# A nanobody against a head-to-tail stopper protein

The target was a head-to-tail stopper from unclassified Dolichocephalovirinae, possibly a single domain of the full protein.

Target sequence: MRAILRRAIRQAFLALGDIPVKATYKVKTSDSVYDPETGTSSTPSQLIDLPLVAFTRFTVKEMDRDPKIAAKDVKVLFPMEDLGREPSEDDTVIDNKGREWEIVRVLGEPSEQLGMLQCRLS

Starting nanobody: QVQLVESGGGLVQAGGSLRLSCAASGFTVSTVSTYWYRQAPGKEREWVAAIYGGGGGTRYADSVKGRFTISRDNAKNTVYLQMNSLKPEDTAVYYCNVDAKDPSGIKGEYWGQGTQVTVSA

Predicted complex (target, then binder):
């Protein structure tokens, strides 16, 4: 059953033609890496390519029902299988223009086959 | 450690005014959105007002539009709710709420303890 749903979701995204875009999911890790050459620490990130991502706006009705949705927030949709991990509010999404979007909320749905995120430009 | 402390509640006659304060520590209030909620006895908690981070503006529940004003003082790291033309139905415990990162960079949802507002007829 899940394999059929995964396939149907992917086919729906492909059927949208050029509406979906490529994006990059940036995983924030908690481990710092000390660089003895510079004497500084940094937190490494993992980048995951998402080939089929739709950036959509929330409707006025959705915003009226939920005060935590700001007017410039976007709903980010993608086949969950392309991520290969649980999404986290600590992560970011990089769109096809290089803009970084903070994940405000992970929007759940029962199938767990469609990734849905509320994102805000940082 | 993220902390929110509400103050400014009290007893006031209908038609009066109060200003609630939400003093924040452990994060910078201007970079996040801050929300006021209220809960009357026997009712579910309801949203009242929002001030969005990054200059995203303000929003109000229909029941308080024109009477309540949310504002932010960045120097004091404090969010205010100015409540004018108060009605008995405004009687509730008022809570401030944020989604913020703690000093370790971990996102969480935080609530204050609440402040009681009682509006007498």
């Amino acid at each position: 059953m899940r394999a059929i749903l995964r396939r149907a979701i992917r086919q729906a995204f492909l059927a949208l033609g050029d509406i979906p875009v490529k994006a990059t999911y940036k995983v924030k890790t908690s481990d710092s890496v000390y660089d003895p050459e510079t004497g500084t620490s940094s937190t490494p990130s993992q980048l995951i390519d998402l080939p089929l991502v739709a950036f959509t706006r929330f409707t006025v009705k959705e915003m009226d029902r939920d005060p935590k949705i700001a007017a410039k927030d976007v709903k980010v949709l993608f086949p969950m299988e392309d991520l290969g991990r649980e999404p986290s509010e600590d992560d970011t999404v990089i769109d096809n223009k290089g803009r970084e979007w903070e994940i405000v909320r992970v929007l759940g749905e029962p199938s767990e086959q469609l990734g849905m995120l509320q994102c805000r430009l940082s | 450690q993220v902390q929110l402390v509400e103050s400014g509640g009290g007893l006031v006659q209908a038609g009066g005014s109060l200003r609630l304060s939400c003093a924040a520590s452990g994060f910078t209030v201007s970079t996040v959105s801050t929300y006021w909620y209220r809960q009357a006895p026997g009712k579910e908690r309801e949203w009242v007002a929002a001030i969005y981070g990054g200059g995203g503006g303000t929003r109000y529940a229909d029941s308080v539009k024109g009477r309540f004003t949310i504002s932010r003082d960045n120097a004091k790291n404090t969010v205010y709710l100015q409540m004018n033309s108060l009605k008995p139905e405004d009687t509730a415990v008022y809570y401030c709420n944020v989604d913020a990162k703690d000093p370790s960079g971990i996102k969480g949802e935080y609530w204050g303890q609440g402040t009681q507002v009682t509006v007498s007829a």

Residues are numbered sequentially along each chain, without an antibody numbering scheme. Every structure and binding change described here was predicted by computation, and none was observed in an experiment.

## The site

The site centred on a target loop, Asp66 to Ala71, following a helix that held Met63 and Asp64. Nearby lay another loop with Glu89 and Asp90, and strands carrying Val104, Arg120 and Leu121.

The starting binder surrounded target Lys68: Tyr35 lay against it, Asn97 hydrogen-bonded to it, and Asp99 and Glu109 formed salt bridges with it. Binder Trp47 rested on target Pro67, while binder Tyr52, Arg59 and Lys107 hydrogen-bonded to the target's backbone. Each step mutated the running best, initially this design, and was judged against it.

## Facing Glu89, the central loop and Arg120

The Pro103Glu + Lys107Leu variant was predicted to bind the target worse and was dropped. In the binder's CDR3, Pro103 had made no lasting contact, whereas Lys107 had leaned on target Glu89 and hydrogen-bonded to the backbone of Glu89 and Ile103. A leucine side chain cannot donate such bonds, but the variant could not be placed reliably, and either mutation may have contributed.

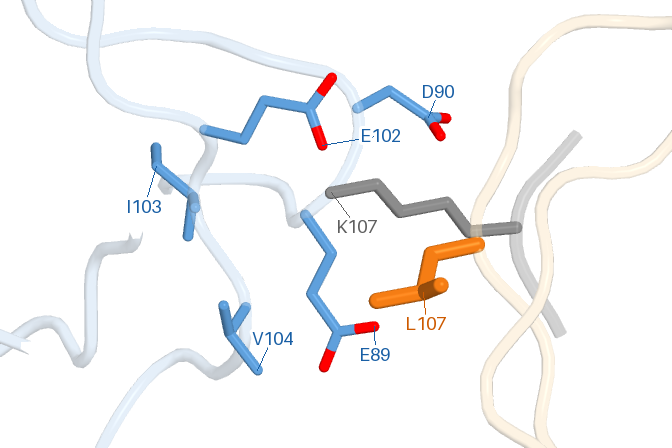
Lys107Leu overlaid on the earlier pose, with the old side chain in gray, the new one in orange, and target Glu89, Asp90 and Ile103 in blue. The close-ups each come from a single predicted structure, whose polar contacts are dashed; some don't hold up in repeat predictions, and the text doesn't count them.

The Tyr52Arg + Asp99Ser variant showed poorer predicted binding. Tyr52, in CDR2, had hydrogen-bonded to the backbone of target Pro67 and covered Ala70, while Asp99, in CDR3, had paired with target Lys68. No dependable complex emerged. Both mutations made the binder more positive near that lysine, a plausible handicap, although their effects were not separated.

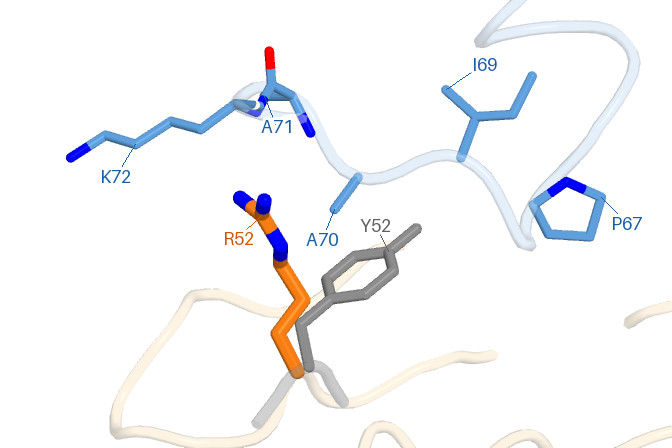
Tyr52Arg overlaid on the earlier pose, beside target Pro67, Ile69 and Ala70.

For Lys107Ser, the model indicated impaired binding to the target. This time the lysine was replaced alone. The new geometry was uncertain, but serine was probably too short to reach the backbone of target Glu89 and Ile103, and it offered no positive charge to that acidic neighbourhood.

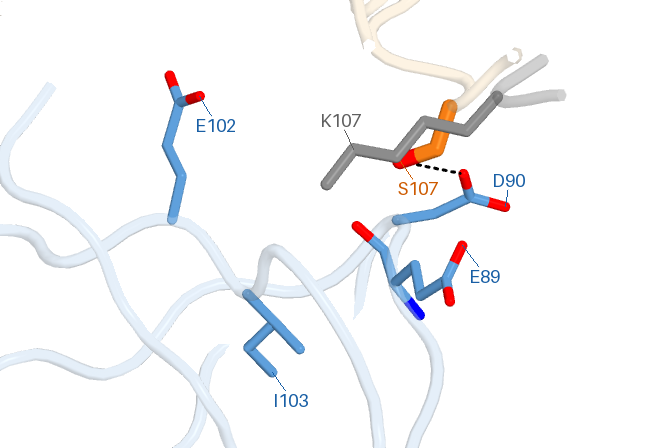
Lys107Ser near target Glu89, Asp90, Glu102 and Ile103.

In the calculations, Ser33Phe + Tyr52Gly appeared to compromise binding. Ser33, in CDR1, had only grazed target Arg120. Phenylalanine added bulk there, while glycine removed the ring that had met target Pro67 and Ala70. Crowding, a cavity or both could have been responsible, and there was no trustworthy structure to decide among them.

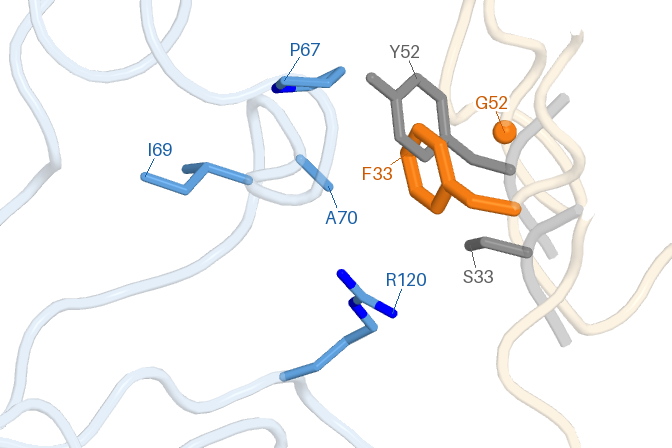
Ser33Phe + Tyr52Gly with target Pro67, Ile69, Ala70 and Arg120.

Introduced into this binder, Ser33Arg was a setback for predicted binding. Its contacts could not be assigned, but a long cation in place of a small serine may have been repelled by target Arg120 and Lys68. The starting design remained the running best.

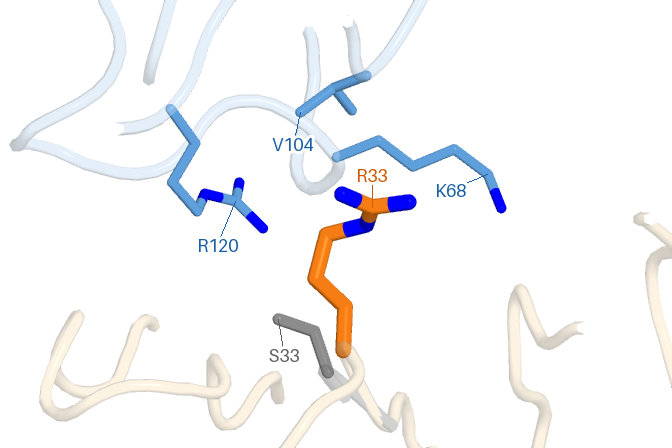
Ser33Arg near target Lys68, Val104 and Arg120.

## CDR2 and the surroundings of Lys68

In the Gly55Asn variant, the modelled association with the target was far stronger than in the running best, and the mutation was carried forward. Gly55, in CDR2, had lacked any persistent contact, and asparagine merely brushed target Leu121, too little to explain so large a gain.

More changed elsewhere. Binder Tyr52 now also lay against target Lys68 and Arg120, and binder Lys101, which had begun near the like charge of target Lys28, formed a salt bridge with Asp90. Binder Asn97 lost its hydrogen bond to Lys68, and Lys107 lost those to the target's backbone. Replacing a flexible glycine may have favoured a loop shape that seated the whole binder differently.

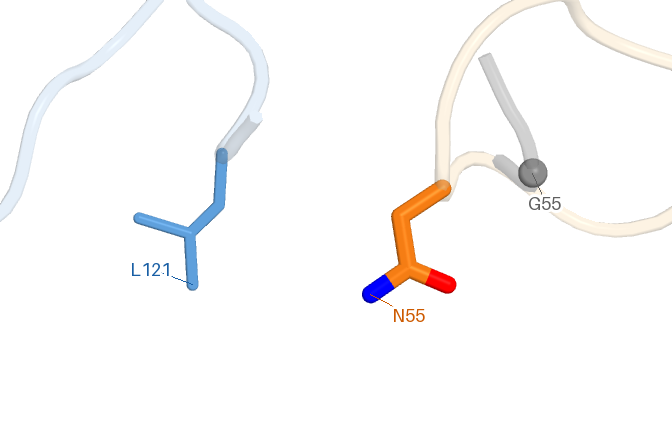
Gly55Asn beside target Leu121, with the old binder overlaid on the new pose.

The Tyr52Glu variant was predicted to bind far worse and was discarded. By now Tyr52 hydrogen-bonded to the backbone of target Pro67 and Ile69 and nestled against Lys68, Ile69, Ala70 and Arg120. Glutamate gave no credible placement, despite the basic residues nearby. The position seemed to depend on a broad ring and a hydrogen-bond donor, for which a negative charge was no substitute.

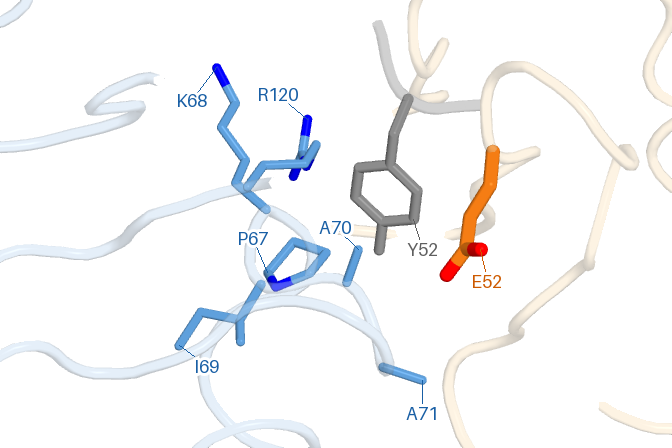
Tyr52Glu with target Pro67 to Ala71 and Arg120.

The Tyr35Arg variant showed much poorer computed binding. Tyr35, in CDR1, had lain alongside target Lys68. The model did not settle on an arrangement for the variant, but arginine would have brought a positive charge beside that lysine, and might also have competed for the binder's acidic side chains.

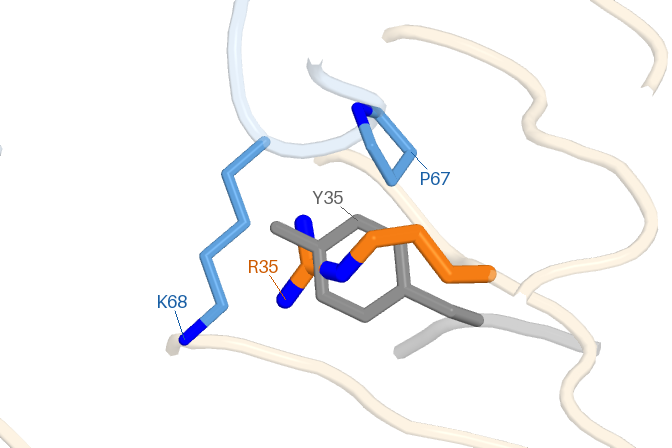
Tyr35Arg beside target Pro67 and Lys68.

## The CDR2 and CDR3 flanks

For Asn55Gly + Ile106Tyr, the model indicated severely impaired binding. In CDR3, where Ile106 had made no regular contact, tyrosine touched target Ser30 and hydrogen-bonded to its backbone. Glycine gave up the light contact with target Leu121, and the interface slid back towards its starting arrangement. Binder Tyr52 withdrew from Lys68 and Arg120, Asn97 regained its bond to Lys68, and Lys107 exchanged a salt bridge with target Glu89 for its former backbone bonds. This reversal suggested that losing Asn55 was the main cost, although Ile106Tyr was never tried alone on the running best.

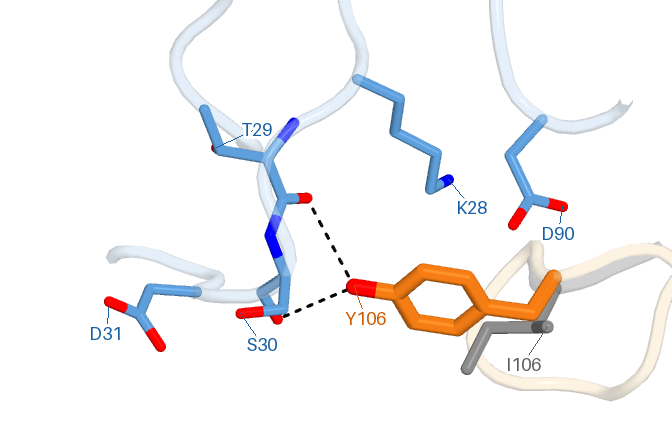
Ile106Tyr near target Lys28 to Asp31 and Asp90, with the old binder overlaid on the new pose.

By the model's estimate, Arg59Leu appeared to compromise binding greatly. Arg59, in CDR2, had spanned the target's helix and central loop, hydrogen-bonding to the backbone of Met63 and Ile69 and resting against Met63 and Ala70. The leucine variant could not be positioned with confidence. Its shorter, nonpolar side chain presumably could not replace a guanidinium group donating bonds to backbone carbonyls.

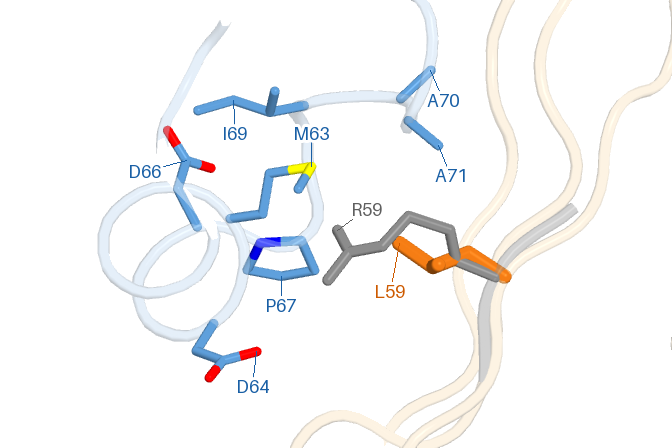
Arg59Leu overlaid on the earlier pose, near target Met63, Asp66, Ile69 and Ala70.

Introduced together, Gly56Tyr + Lys101Tyr were a major setback for predicted binding. Gly56, in CDR2, had skimmed target Ala70 and Arg120, and Lys101, in CDR3, had paired with target Asp90. Tyrosine could not sustain that salt bridge, and a ring at position 56 may have crowded the site. With no reliable structure, the shares of the two mutations stayed unknown.

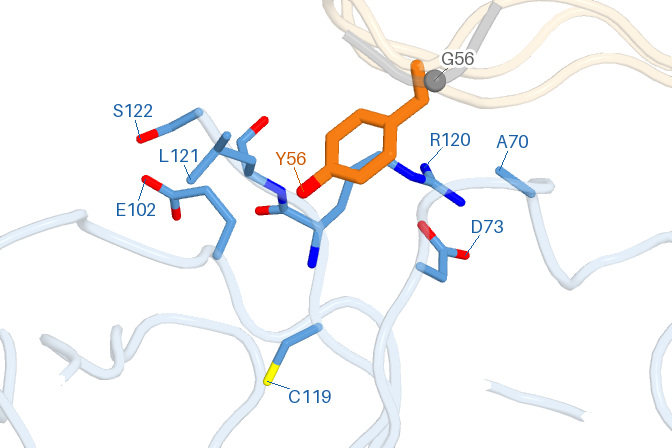
Gly56Tyr overlaid on the earlier pose, near target Ala70, Asp73, Arg120 and Leu121.

## Binder position 35 and the Arg120 strand

In the Tyr35Ile variant, the predicted association was stronger than in the running best, and the mutation joined Gly55Asn. Tyrosine had met only target Lys68, whereas isoleucine fitted against both Pro67 and Lys68. A compact, branched hydrocarbon apparently suited the proline ring and the nonpolar stem of the lysine better than a long aromatic group did.

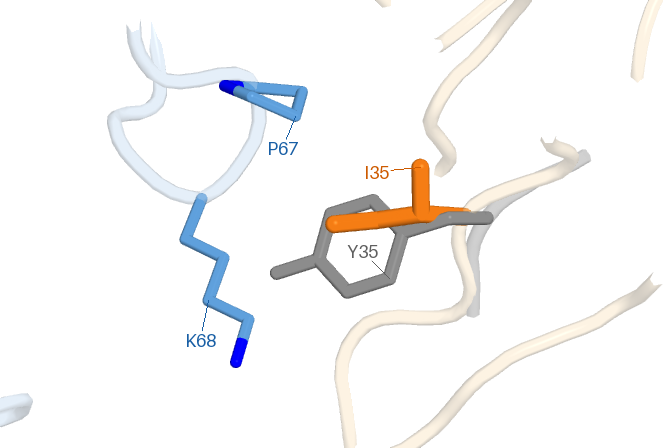
Tyr35Ile beside target Pro67 and Lys68.

The Ile35Val + Gly56Asn variant was predicted to bind better and was kept as the running best. Valine preserved the contacts with target Pro67 and Lys68. Where Gly56 had only faintly touched target Ala70, asparagine lay against Arg120, and binder Asn97 recovered its hydrogen bond to Lys68. The smaller valine may have made room around the lysine while asparagine extended the interface, but neither could be credited alone.

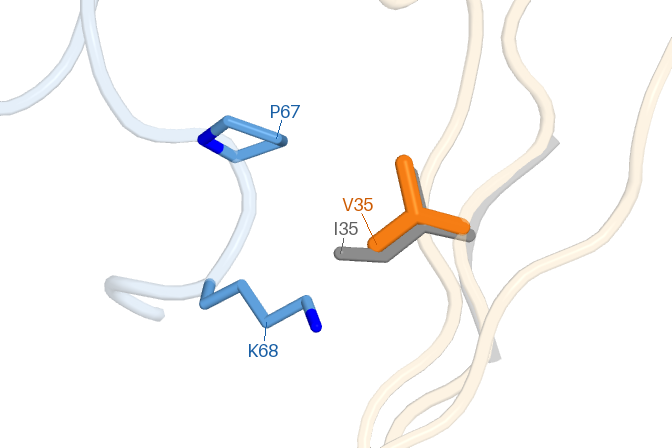
Ile35Val beside target Pro67 and Lys68.

The Gly53Phe variant showed essentially unchanged predicted binding and was not retained. Gly53, in CDR2, had made no stable contact, and phenylalanine settled against target Arg120. Aromatic rings often pair well with arginine, yet the added contact brought no net gain, for reasons the structure did not reveal.

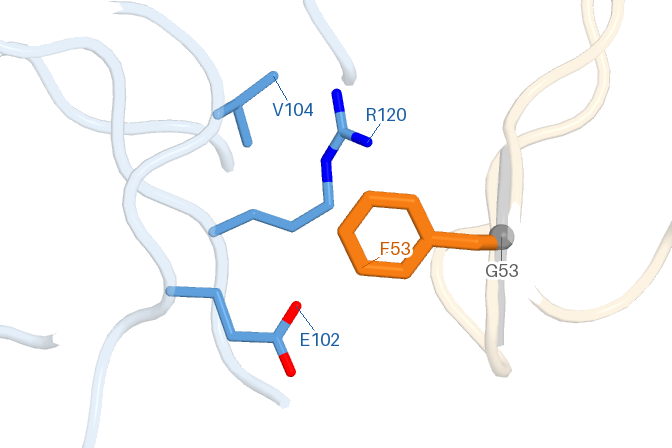
Gly53Phe near target Glu102, Val104 and Arg120.

For Val35Tyr + Gly53Phe, the model indicated impaired binding. Phe53 reached target Glu102, Val104 and Arg120, while Tyr35 kept the contact with Lys68 but lost Pro67. Binder Trp47 also lost its hydrogen bond to the backbone of target Asp64, Arg59 its contact with Ala70, and Asn97 its bond to Lys68. Since Gly53Phe alone had been about neutral, the returning tyrosine was the likelier cause, perhaps because its bulk displaced neighbouring contacts.

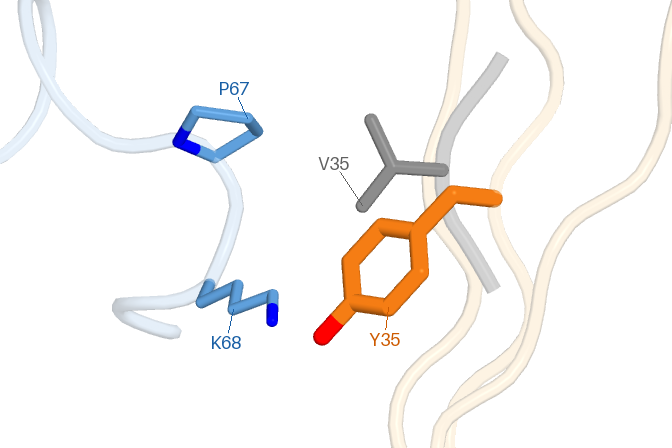
Val35Tyr beside target Pro67 and Lys68.

## The interface as a whole

The best design carried Tyr35Val + Gly55Asn + Gly56Asn. It was predicted to bind far better than the starting nanobody, with moderate confidence in the modelled interface.

Final sequence: QVQLVESGGGLVQAGGSLRLSCAASGFTVSTVSTVWYRQAPGKEREWVAAIYGGNNGTRYADSVKGRFTISRDNAKNTVYLQMNSLKPEDTAVYYCNVDAKDPSGIKGEYWGQGTQVTVSA

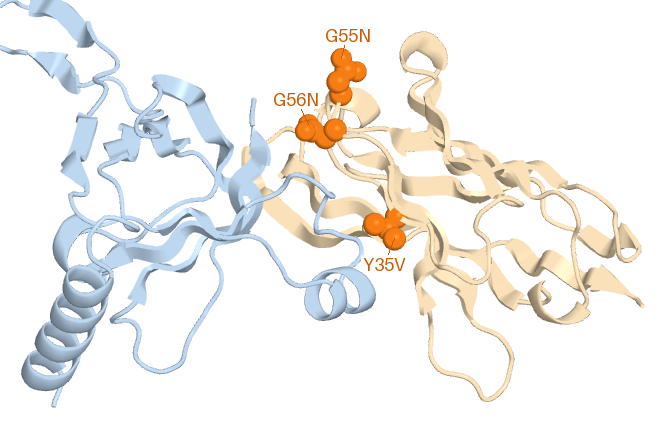
The final complex, with the target in pale blue, the binder in pale orange, and the side chains of Tyr35Val + Gly55Asn + Gly56Asn as orange spheres.

The predictions favoured a binder fitted closely around target Pro67 and Lys68. A compact aliphatic residue at binder position 35, valine or isoleucine, touched both. Framework Tyr37 and Trp47 covered the proline, while Asn97 and the acidic Asp99 and Glu109 met the lysine. The target's backbone was held by the aromatic donor Tyr52 and the long donor Arg59. At the edges, the favoured design set binder Lys101 and Lys107 against target Asp90 and Glu89, and the small polar Ser33 and Asn56 against target Arg120. Asparagine was strongly preferred to glycine at binder position 55, probably for an indirect effect on fit.

The predictions disfavoured arginine at binder positions 33 and 35, near the target's own positive charges, and a return to tyrosine at 35. Every variant that replaced Tyr52, Arg59 or Lys107 fared worse, and new aromatic contacts at positions 53 and 106 did not make up for a disturbed centre.